# Editing a nanobody against UPF0235 protein EVA20_04915

A strand lysine stood out at the binding site on UPF0235 protein EVA20_04915, from Actinomycetota. Accompanied by arginines and a histidine, it formed a basic patch that met the starting nanobody's CDR3 loop. Nothing here was measured: the structures were predicted, and every binding outcome was inferred from them.

Target sequence: MVTTAREQRIQRNGFYHDRVPEFTITVRAKPGASRPRIGGAHGEPPELIVAVRETAASGRANAAIETAIATEFGIPPSMVDIRAGHAGRQKTVALYVPDGAAAQATLDRLLASGDD

Starting nanobody: QVQLVESGGGSVQAGGSLRLSCAASGKTHRIKRMGWFRQAPGKEREGVAALRTDDGSTYYADSVKGRFTVSLDNAKNTVYLQMNSLKPEDTALYYCAADNIESIDPLNPEGYDYWGQGTQVTVSA

Computed backbone of the complex, before any changes:
């Protein structure tokens, strides 16, 4: 999977923010998991596995996915946005992060962590 | 990744028995659940039987309870479905599935990432 960073003007919580680069990842969502986790890879190219307790039927899984990603990447949930695949298991997720290299390192670590 | 290969399908008269096998290969140490699913023509894929690999807990659709038994041979990474007292309604393409994430509903097919190609079971009246 190829991730790209691009700068985008961010306006959240009624405040105008400086431009923050966009870092895009592909996620394999696992709603209804008995134990929430983020890590491991599915497929080729690899998609980051994100498991949440919330079921797809509850309508809360996408928000839980955004929160889990935000926690692992050390950013507020408002800086995580599901761009595509809202109804599907494969999702394209944008992260607005100041350091794309650090975000890539975090992603690489998470993708590898499922081998435990 | 994980590859799954089903076998054991075939044709049988009502009241008969079949045993399906599903051999898992690849990165199998991470599998947390395995299950059997089926799809009859014109119907949605449905869960039949599943098990959790960590504690051996089993789950069955109401329509097969008492007739089907799911089991796992850890040494062979193979899950089995023993199907007894077969009915024409059991006719379907049977799939083996596996996933690396535990689920609160192991019979939900949407939760499984790895799938076999399926094996046909046909039950004649």
């Amino acid at each position: 999977m190829v991730t790209t960073a691009r700068e985008q003007r961010i306006q959240r919580n009624g405040f105008y923010h400086d431009r923050v680069p966009e870092f895009t990842i592909t996620v394999r969502a696992k709603p209804g998991a008995s134990r929430p986790r983020i890590g491991g890879a599915h497929g080729e190219p690899p998609e980051l596995i994100v498991a949440v307790r919330e079921t797809a039927a509850s309508g809360r899984a996408n928000a839980a996915i955004e929160t889990a990603i935000a926690t692992e990447f050390g950013i507020p949930p408002s800086m995580v946005d599901i761009r595509a695949g809202h109804a599907g298991r494969q999702k394209t997720v944008a992260l607005y992060v100041p350091d794309g290299a650090a975000a890539q390192a975090t992603l690489d670590r998470l993708l590898a962590s499922g081998d435990d | 990744q994980v590859q799954l290969v089903e076998s054991g399908g075939g044709s049988v008269q009502a009241g008969g028995s079949l045993r399906l096998s599903c051999a898992a290969s690849g990165k199998t140490h991470r599998i947390k659940r395995m299950g059997w699913f089926r799809q009859a023509p014109g119907k949605e894929r449905e869960g039949v039987a599943a098990l959790r690999t960590d504690d051996g807990s089993t789950y069955y659709a109401d329509s097969v309870k008492g007739r089907f038994t799911v089991s796992l041979d850890n040494a062979k990474n193979t899950v089995y479905l023993q199907m007894n007292s077969l009915k024409p309604e059991d006719t379907a393409l049977y799939y083996c599935a596996a996933d690396n994430i535990e689920s609160i509903d192991p019979l939900n097919p949407e939760g499984y990432d790895y799938w076999g190609q399926g094996t046909q079971v046909t039950v004649s009246a």

Numbering is sequential along each chain, not by an antibody scheme, and residues are the binder's unless assigned to the target. Each mutant was compared with the parent, the best design at that point, and edits were carried forward only where stated.

## 1. I101M + Y112E + D113Q

In CDR3, I101 rested against target K30, R37 and I49, while Y112 had no lasting contact. D113 formed salt bridges with target R28 and K30 and hydrogen-bonded to target H42. Predicted affinity decreased, and the mutant could not be placed reliably. Removing an acid from the basic patch may have contributed.

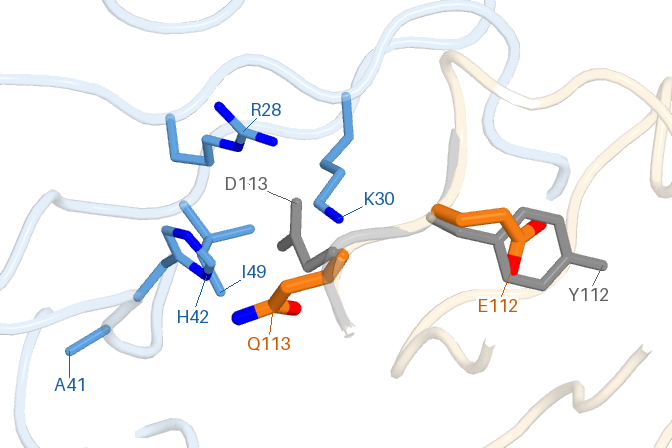
D113Q and Y112E overlaid on the parent's pose near target R28, K30 and H42, with old side chains gray, new ones orange and target residues blue. The close-ups each come from a single predicted structure, whose polar contacts are dashed; the text follows the consensus of the predictions, so the two can differ.

## 2. R30S + I104K + E110D

R30 in CDR1 lay against target G114 and D115. In CDR3, the backbones of I104 and E110 hydrogen-bonded to target G32 and R89, respectively. The combination was computed to be unfavorable. No dependable pose emerged to show which edit was responsible.

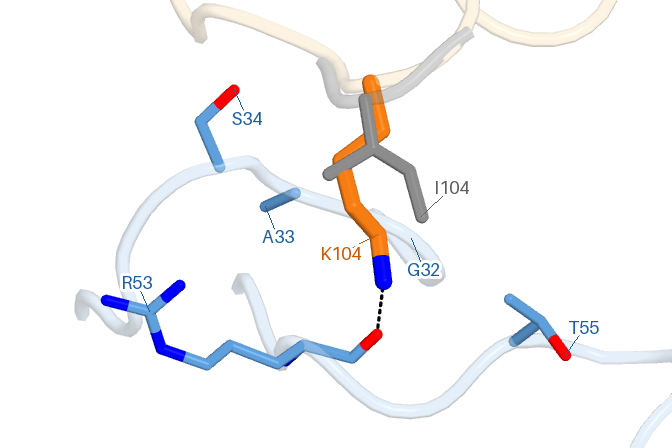
I104K beside target G32, S34 and R53.

## 3. R30S + E102G + G111N

R30 hydrogen-bonded to the backbone of target G114. In CDR3, E102 paired backbones with target S34, and G111 grazed target K30 and R89. Predicted affinity fell, leaving the binding mode uncertain. Adding one glycine and removing another may have changed the loop's preferred shape.

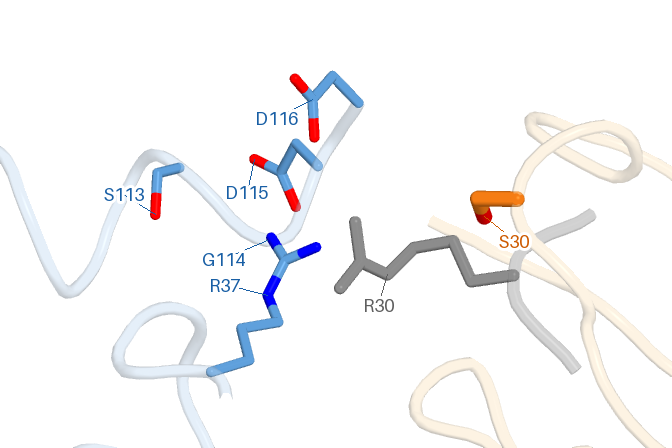
R30S near target G114 and D115.

## 4. R30T + R52H + D113Q

R30 touched target G114 and D115, R52 in CDR2 had no regular partner, and D113 paired with target R28 and K30. The mutant was computed to be unfavorable and lacked a trustworthy pose. As in mutant 1, neutralizing D113 was a plausible but unisolated cause.

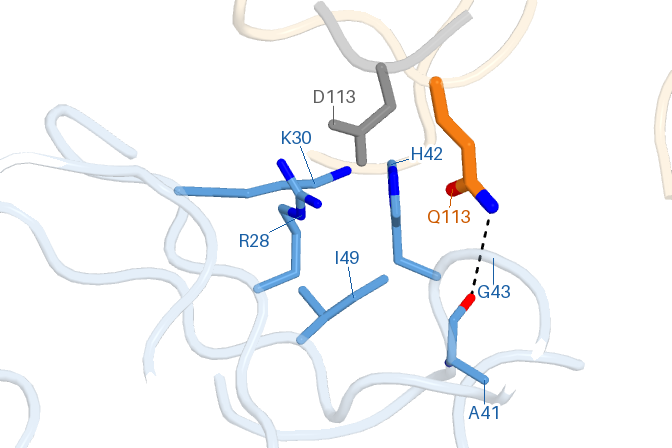
D113Q facing target R28, K30 and H42.

## 5. H29R + N100E + I101V

Neither H29 in CDR1 nor N100 in CDR3 made a persistent contact, whereas I101 sat against target K30, R37 and I49. Predicted affinity increased, and this mutant became the parent.

E100 formed a salt bridge with target K30, hydrogen-bonded to target H42 and leaned on target I49, while its backbone bonded to target R37. The smaller V101 still touched target K30, and R29 remained unengaged. Elsewhere, R30 moved from target G114 and D115 to target A41, Y114 met target H42, and the Y112 backbone bonded to target R89. An extra acid beside the lysine offered a likely explanation, although the edits were not tested separately.

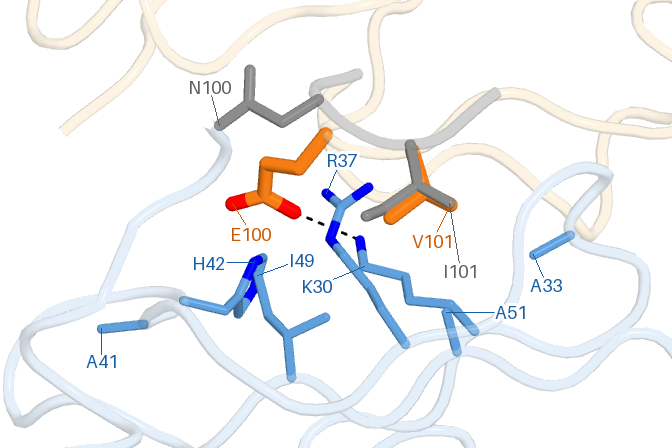
I101V and N100E among target K30, R37, H42 and I49.

## 6. R30N + D99E + E102Y

R30 now hydrogen-bonded to the backbone of target A41. In CDR3, D99 formed a salt bridge with target K30, and E102 paired backbones with target S34. Predicted affinity decreased sharply, with no reliable placement. A longer acid at 99 or a bulky ring at 102 may have disturbed the loop's fit.

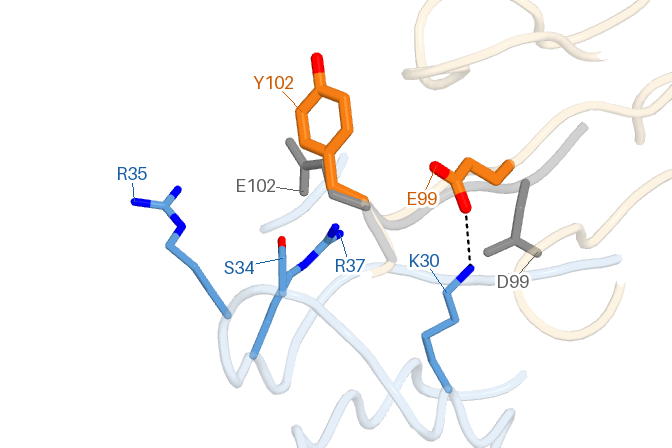
E102Y and D99E near target K30, S34 and R35.

## 7. R30S + D99E + D113E

R30 touched target A41, D99 paired with target K30, and D113 bridged to target R28, K30 and R89. These edits were computed to be strongly unfavorable, and the pose was unresolved. Both acids kept their charge, which suggested that their reach mattered, though R30S could also have contributed.

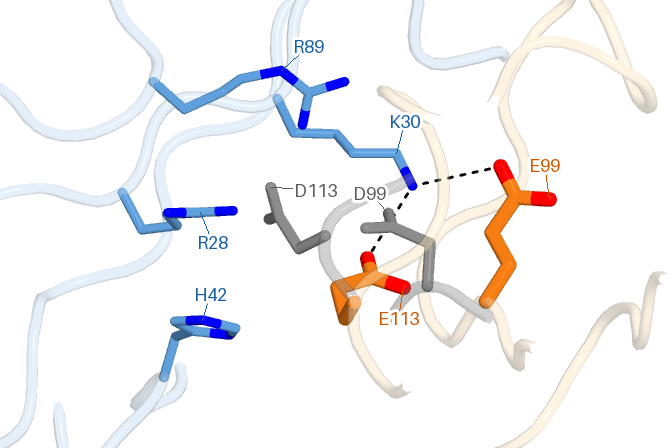
D113E and D99E beside target R28, K30 and R89.

## 8. R30D

R30 lay against target A41 and hydrogen-bonded to its backbone. Reversing the charge was computed to be favorable, and the edit was carried into the new parent. D30 only brushed target G114, so direct contacts did not explain the gain. A less positive binder may simply have suited the basic site better.

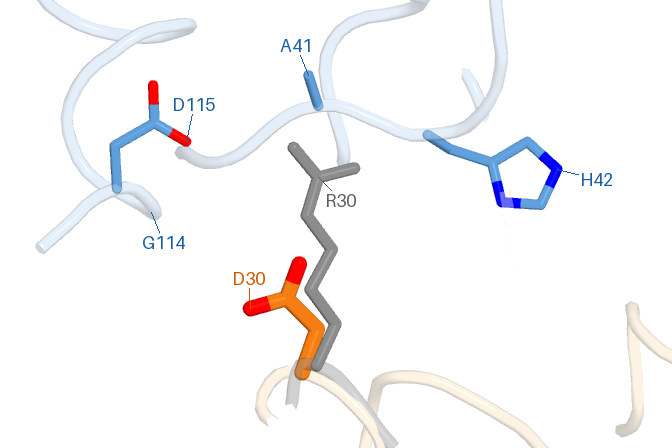
R30D with target A41, G114 and D115.

## 9. R29Y + R52Y + E100D

R29 skimmed target D115 and D116, R52 sat near the similarly charged target R35, and E100 engaged target K30, R37, H42 and I49. Predicted affinity dropped steeply, and no credible pose remained. Aspartate may have been too short to replace E100, but the tyrosines could not be excluded as causes.

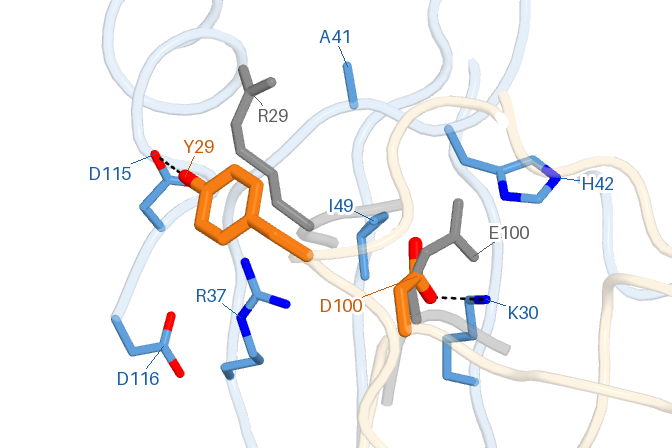
E100D and R29Y near target K30, H42, I49 and D115.

## 10. R29S + D54E + Y114G

R29 lightly touched the target's acidic end, and D54 in CDR2 formed a salt bridge with target R35. Y114 in CDR3 lay against target H42 and hydrogen-bonded to it. A large decrease in predicted affinity followed. The new contacts were uncertain, but glycine could supply neither the tyrosine's ring nor its hydroxyl, a possible cause.

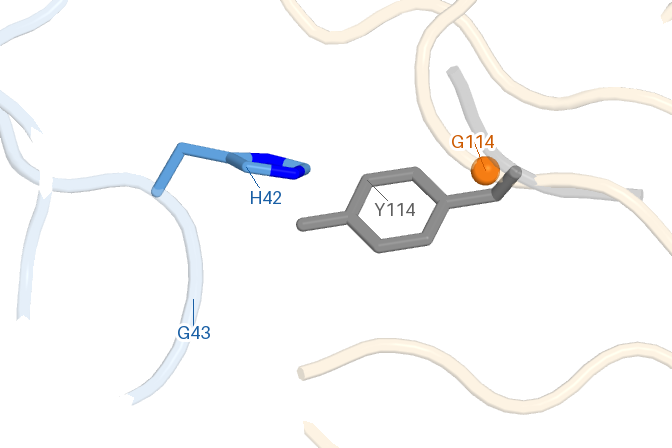
Y114G beside target H42 and G43.

## 11. D99V

D99 pressed against target K30 in a salt bridge. The edit was computed to be highly unfavorable, and the binder had no dependable placement. Valine cannot balance a lysine's charge, so this lone edit pointed to a need for the carboxylate.

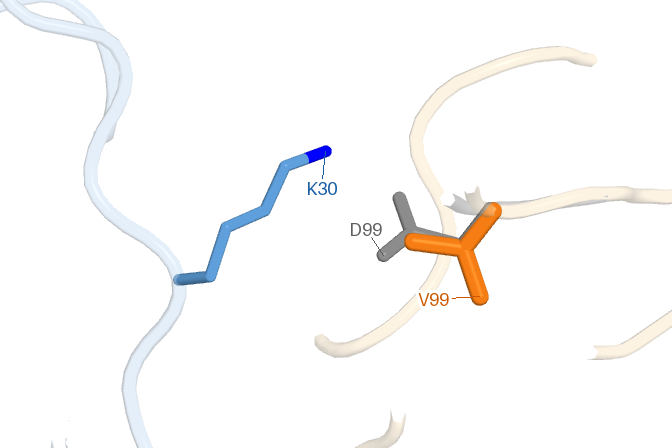
D99V overlaid on the parent's pose beside target K30.

## 12. Y114H

Y114 met target H42 through packing and a hydrogen bond. Predicted affinity decreased greatly, without a clear pose. Histidine is also aromatic and can hydrogen-bond, so tyrosine's larger ring or farther-reaching hydroxyl probably mattered.

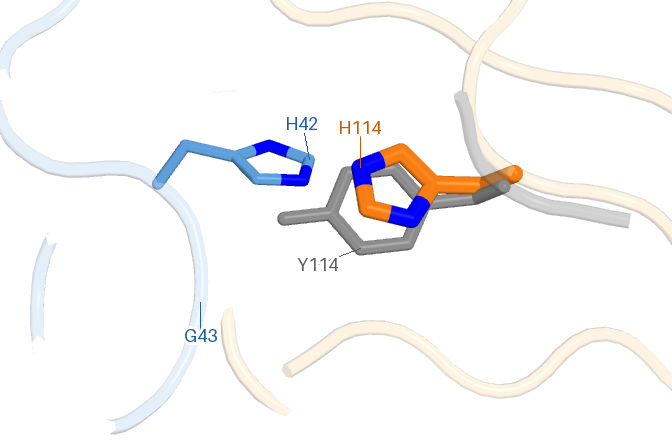
Y114H next to target H42 and G43.

## 13. D113L

D113 formed salt bridges with target R28 and K30 and rested against target H42. Leucine was computed to be very unfavorable, leaving the complex poorly defined. The likely cost was putting a hydrocarbon where positive side chains had been paired with an acid.

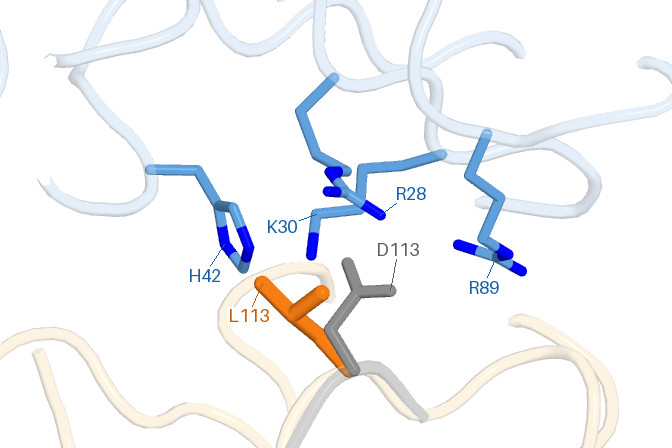
D113L overlaid on the parent's pose among target R28, K30, H42 and R89.

## 14. I104L + G111P + D113R

I104 lay against target G32 and S34, G111 grazed target R89, and D113 paired with target R28 and K30. Predicted affinity fell sharply, and no pose could be trusted. Arginine may have repelled the basic patch, while proline may have strained the loop.

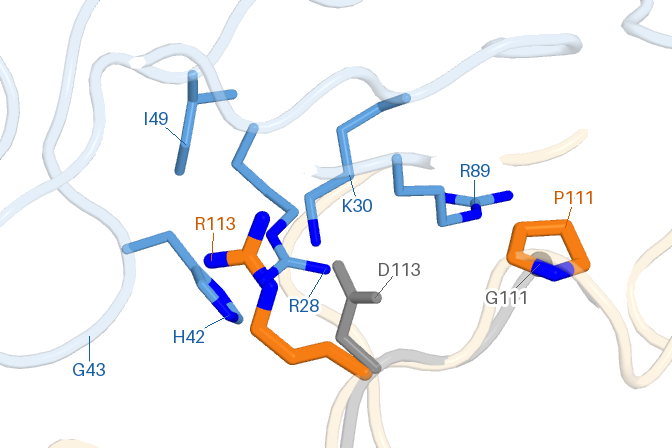
D113R and G111P overlaid on the parent's pose near target R28, K30 and R89.

## 15. R52Q + E100S + E102H

R52 sat close to target R35, and E100 engaged target K30, R37, H42 and I49. E102 paired backbones with target S34 and formed a salt bridge with target R35. Predicted affinity decreased.

S100 made only glancing contacts, and D99 no longer packed against target K30. H102 kept the backbone bond but lost the salt bridge, while D55 gained one with target R35. Weaker engagement of the lysine seemed a likely contributor.

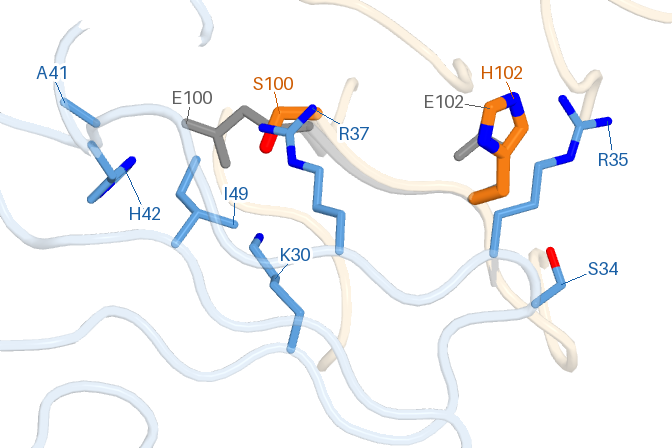
E100S and E102H among target K30, S34, R35 and H42.

## 16. K27I + E110W + D113Y

K27 in CDR1 brushed target D115, the E110 backbone bonded to target R89, and D113 bridged to target R28 and K30. The set was computed to be strongly unfavorable and gave no convincing pose. This fitted the other replacements of D113, although tryptophan's bulk may also have interfered.

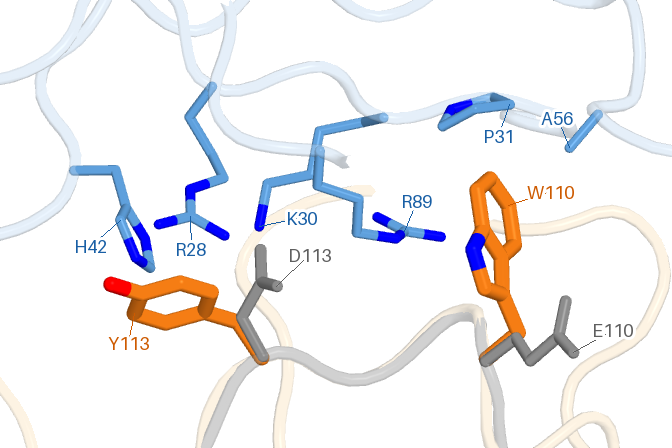
D113Y and E110W overlaid on the parent's pose near target R28, K30, H42 and R89.

## 17. R33E + I104K + E110D

R33 in CDR1 had no stable contact. I104 paired backbones with target G32 and touched target S34, while the E110 backbone bonded to target R89. Predicted affinity increased greatly, and the mutant replaced the parent.

K104 and D110 preserved those backbone bonds. K104 also lay along target R53 and hydrogen-bonded to its backbone despite their like charges, and the E102 backbone gained a further bond to target S34. E33 stayed unengaged but may have improved long-range attraction. I104K and E110D had also appeared in the unfavorable mutant 2, so either their effect depended on the surrounding sequence or the accompanying edits drove the difference.

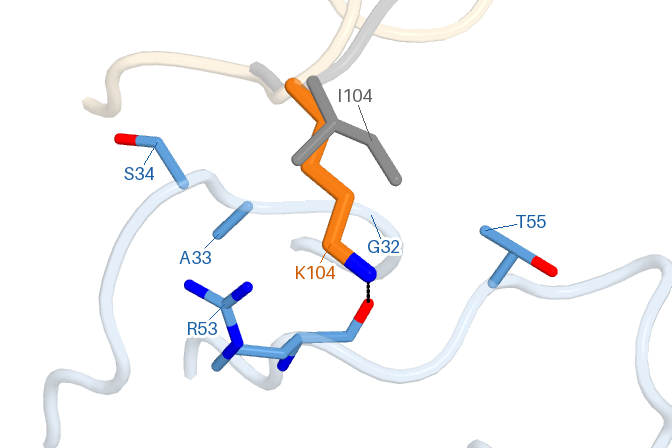
I104K beside target G32, S34 and R53.

## What the predictions favored

Mutant 17 was the best design overall, with predicted affinity far above the start. It carried H29R + R30D + R33E + N100E + I101V + I104K + E110D.

Final nanobody: QVQLVESGGGSVQAGGSLRLSCAASGKTRDIKEMGWFRQAPGKEREGVAALRTDDGSTYYADSVKGRFTVSLDNAKNTVYLQMNSLKPEDTALYYCAADEVESKDPLNPDGYDYWGQGTQVTVSA

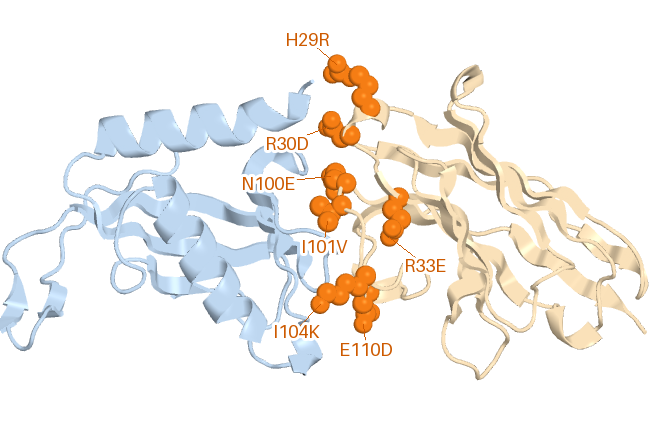
The whole final complex, with the target pale blue, the binder pale orange and side chains that differ from the start as orange spheres.

The predictions favored an acidic CDR3 around target K30: aspartates at 99 and 113, which also paired with nearby target arginines, and glutamate at 100, which reached target H42 and I49. They preferred tyrosine at 114 against target H42 and accommodated a small hydrophobic valine at 101. Positions 102, 104 and 110 supplied backbone hydrogen bonds, with less certain side-chain preferences. In CDR1, aspartate was favored over arginine at 30, while K27 and R29 met target D115.

The clearest changes to avoid, each unfavorable alone in the models, were valine at 99, leucine at 113 and histidine at 114. Changing the length of the acids at 99, 100 or 113 also looked risky, though that evidence came only from combined edits.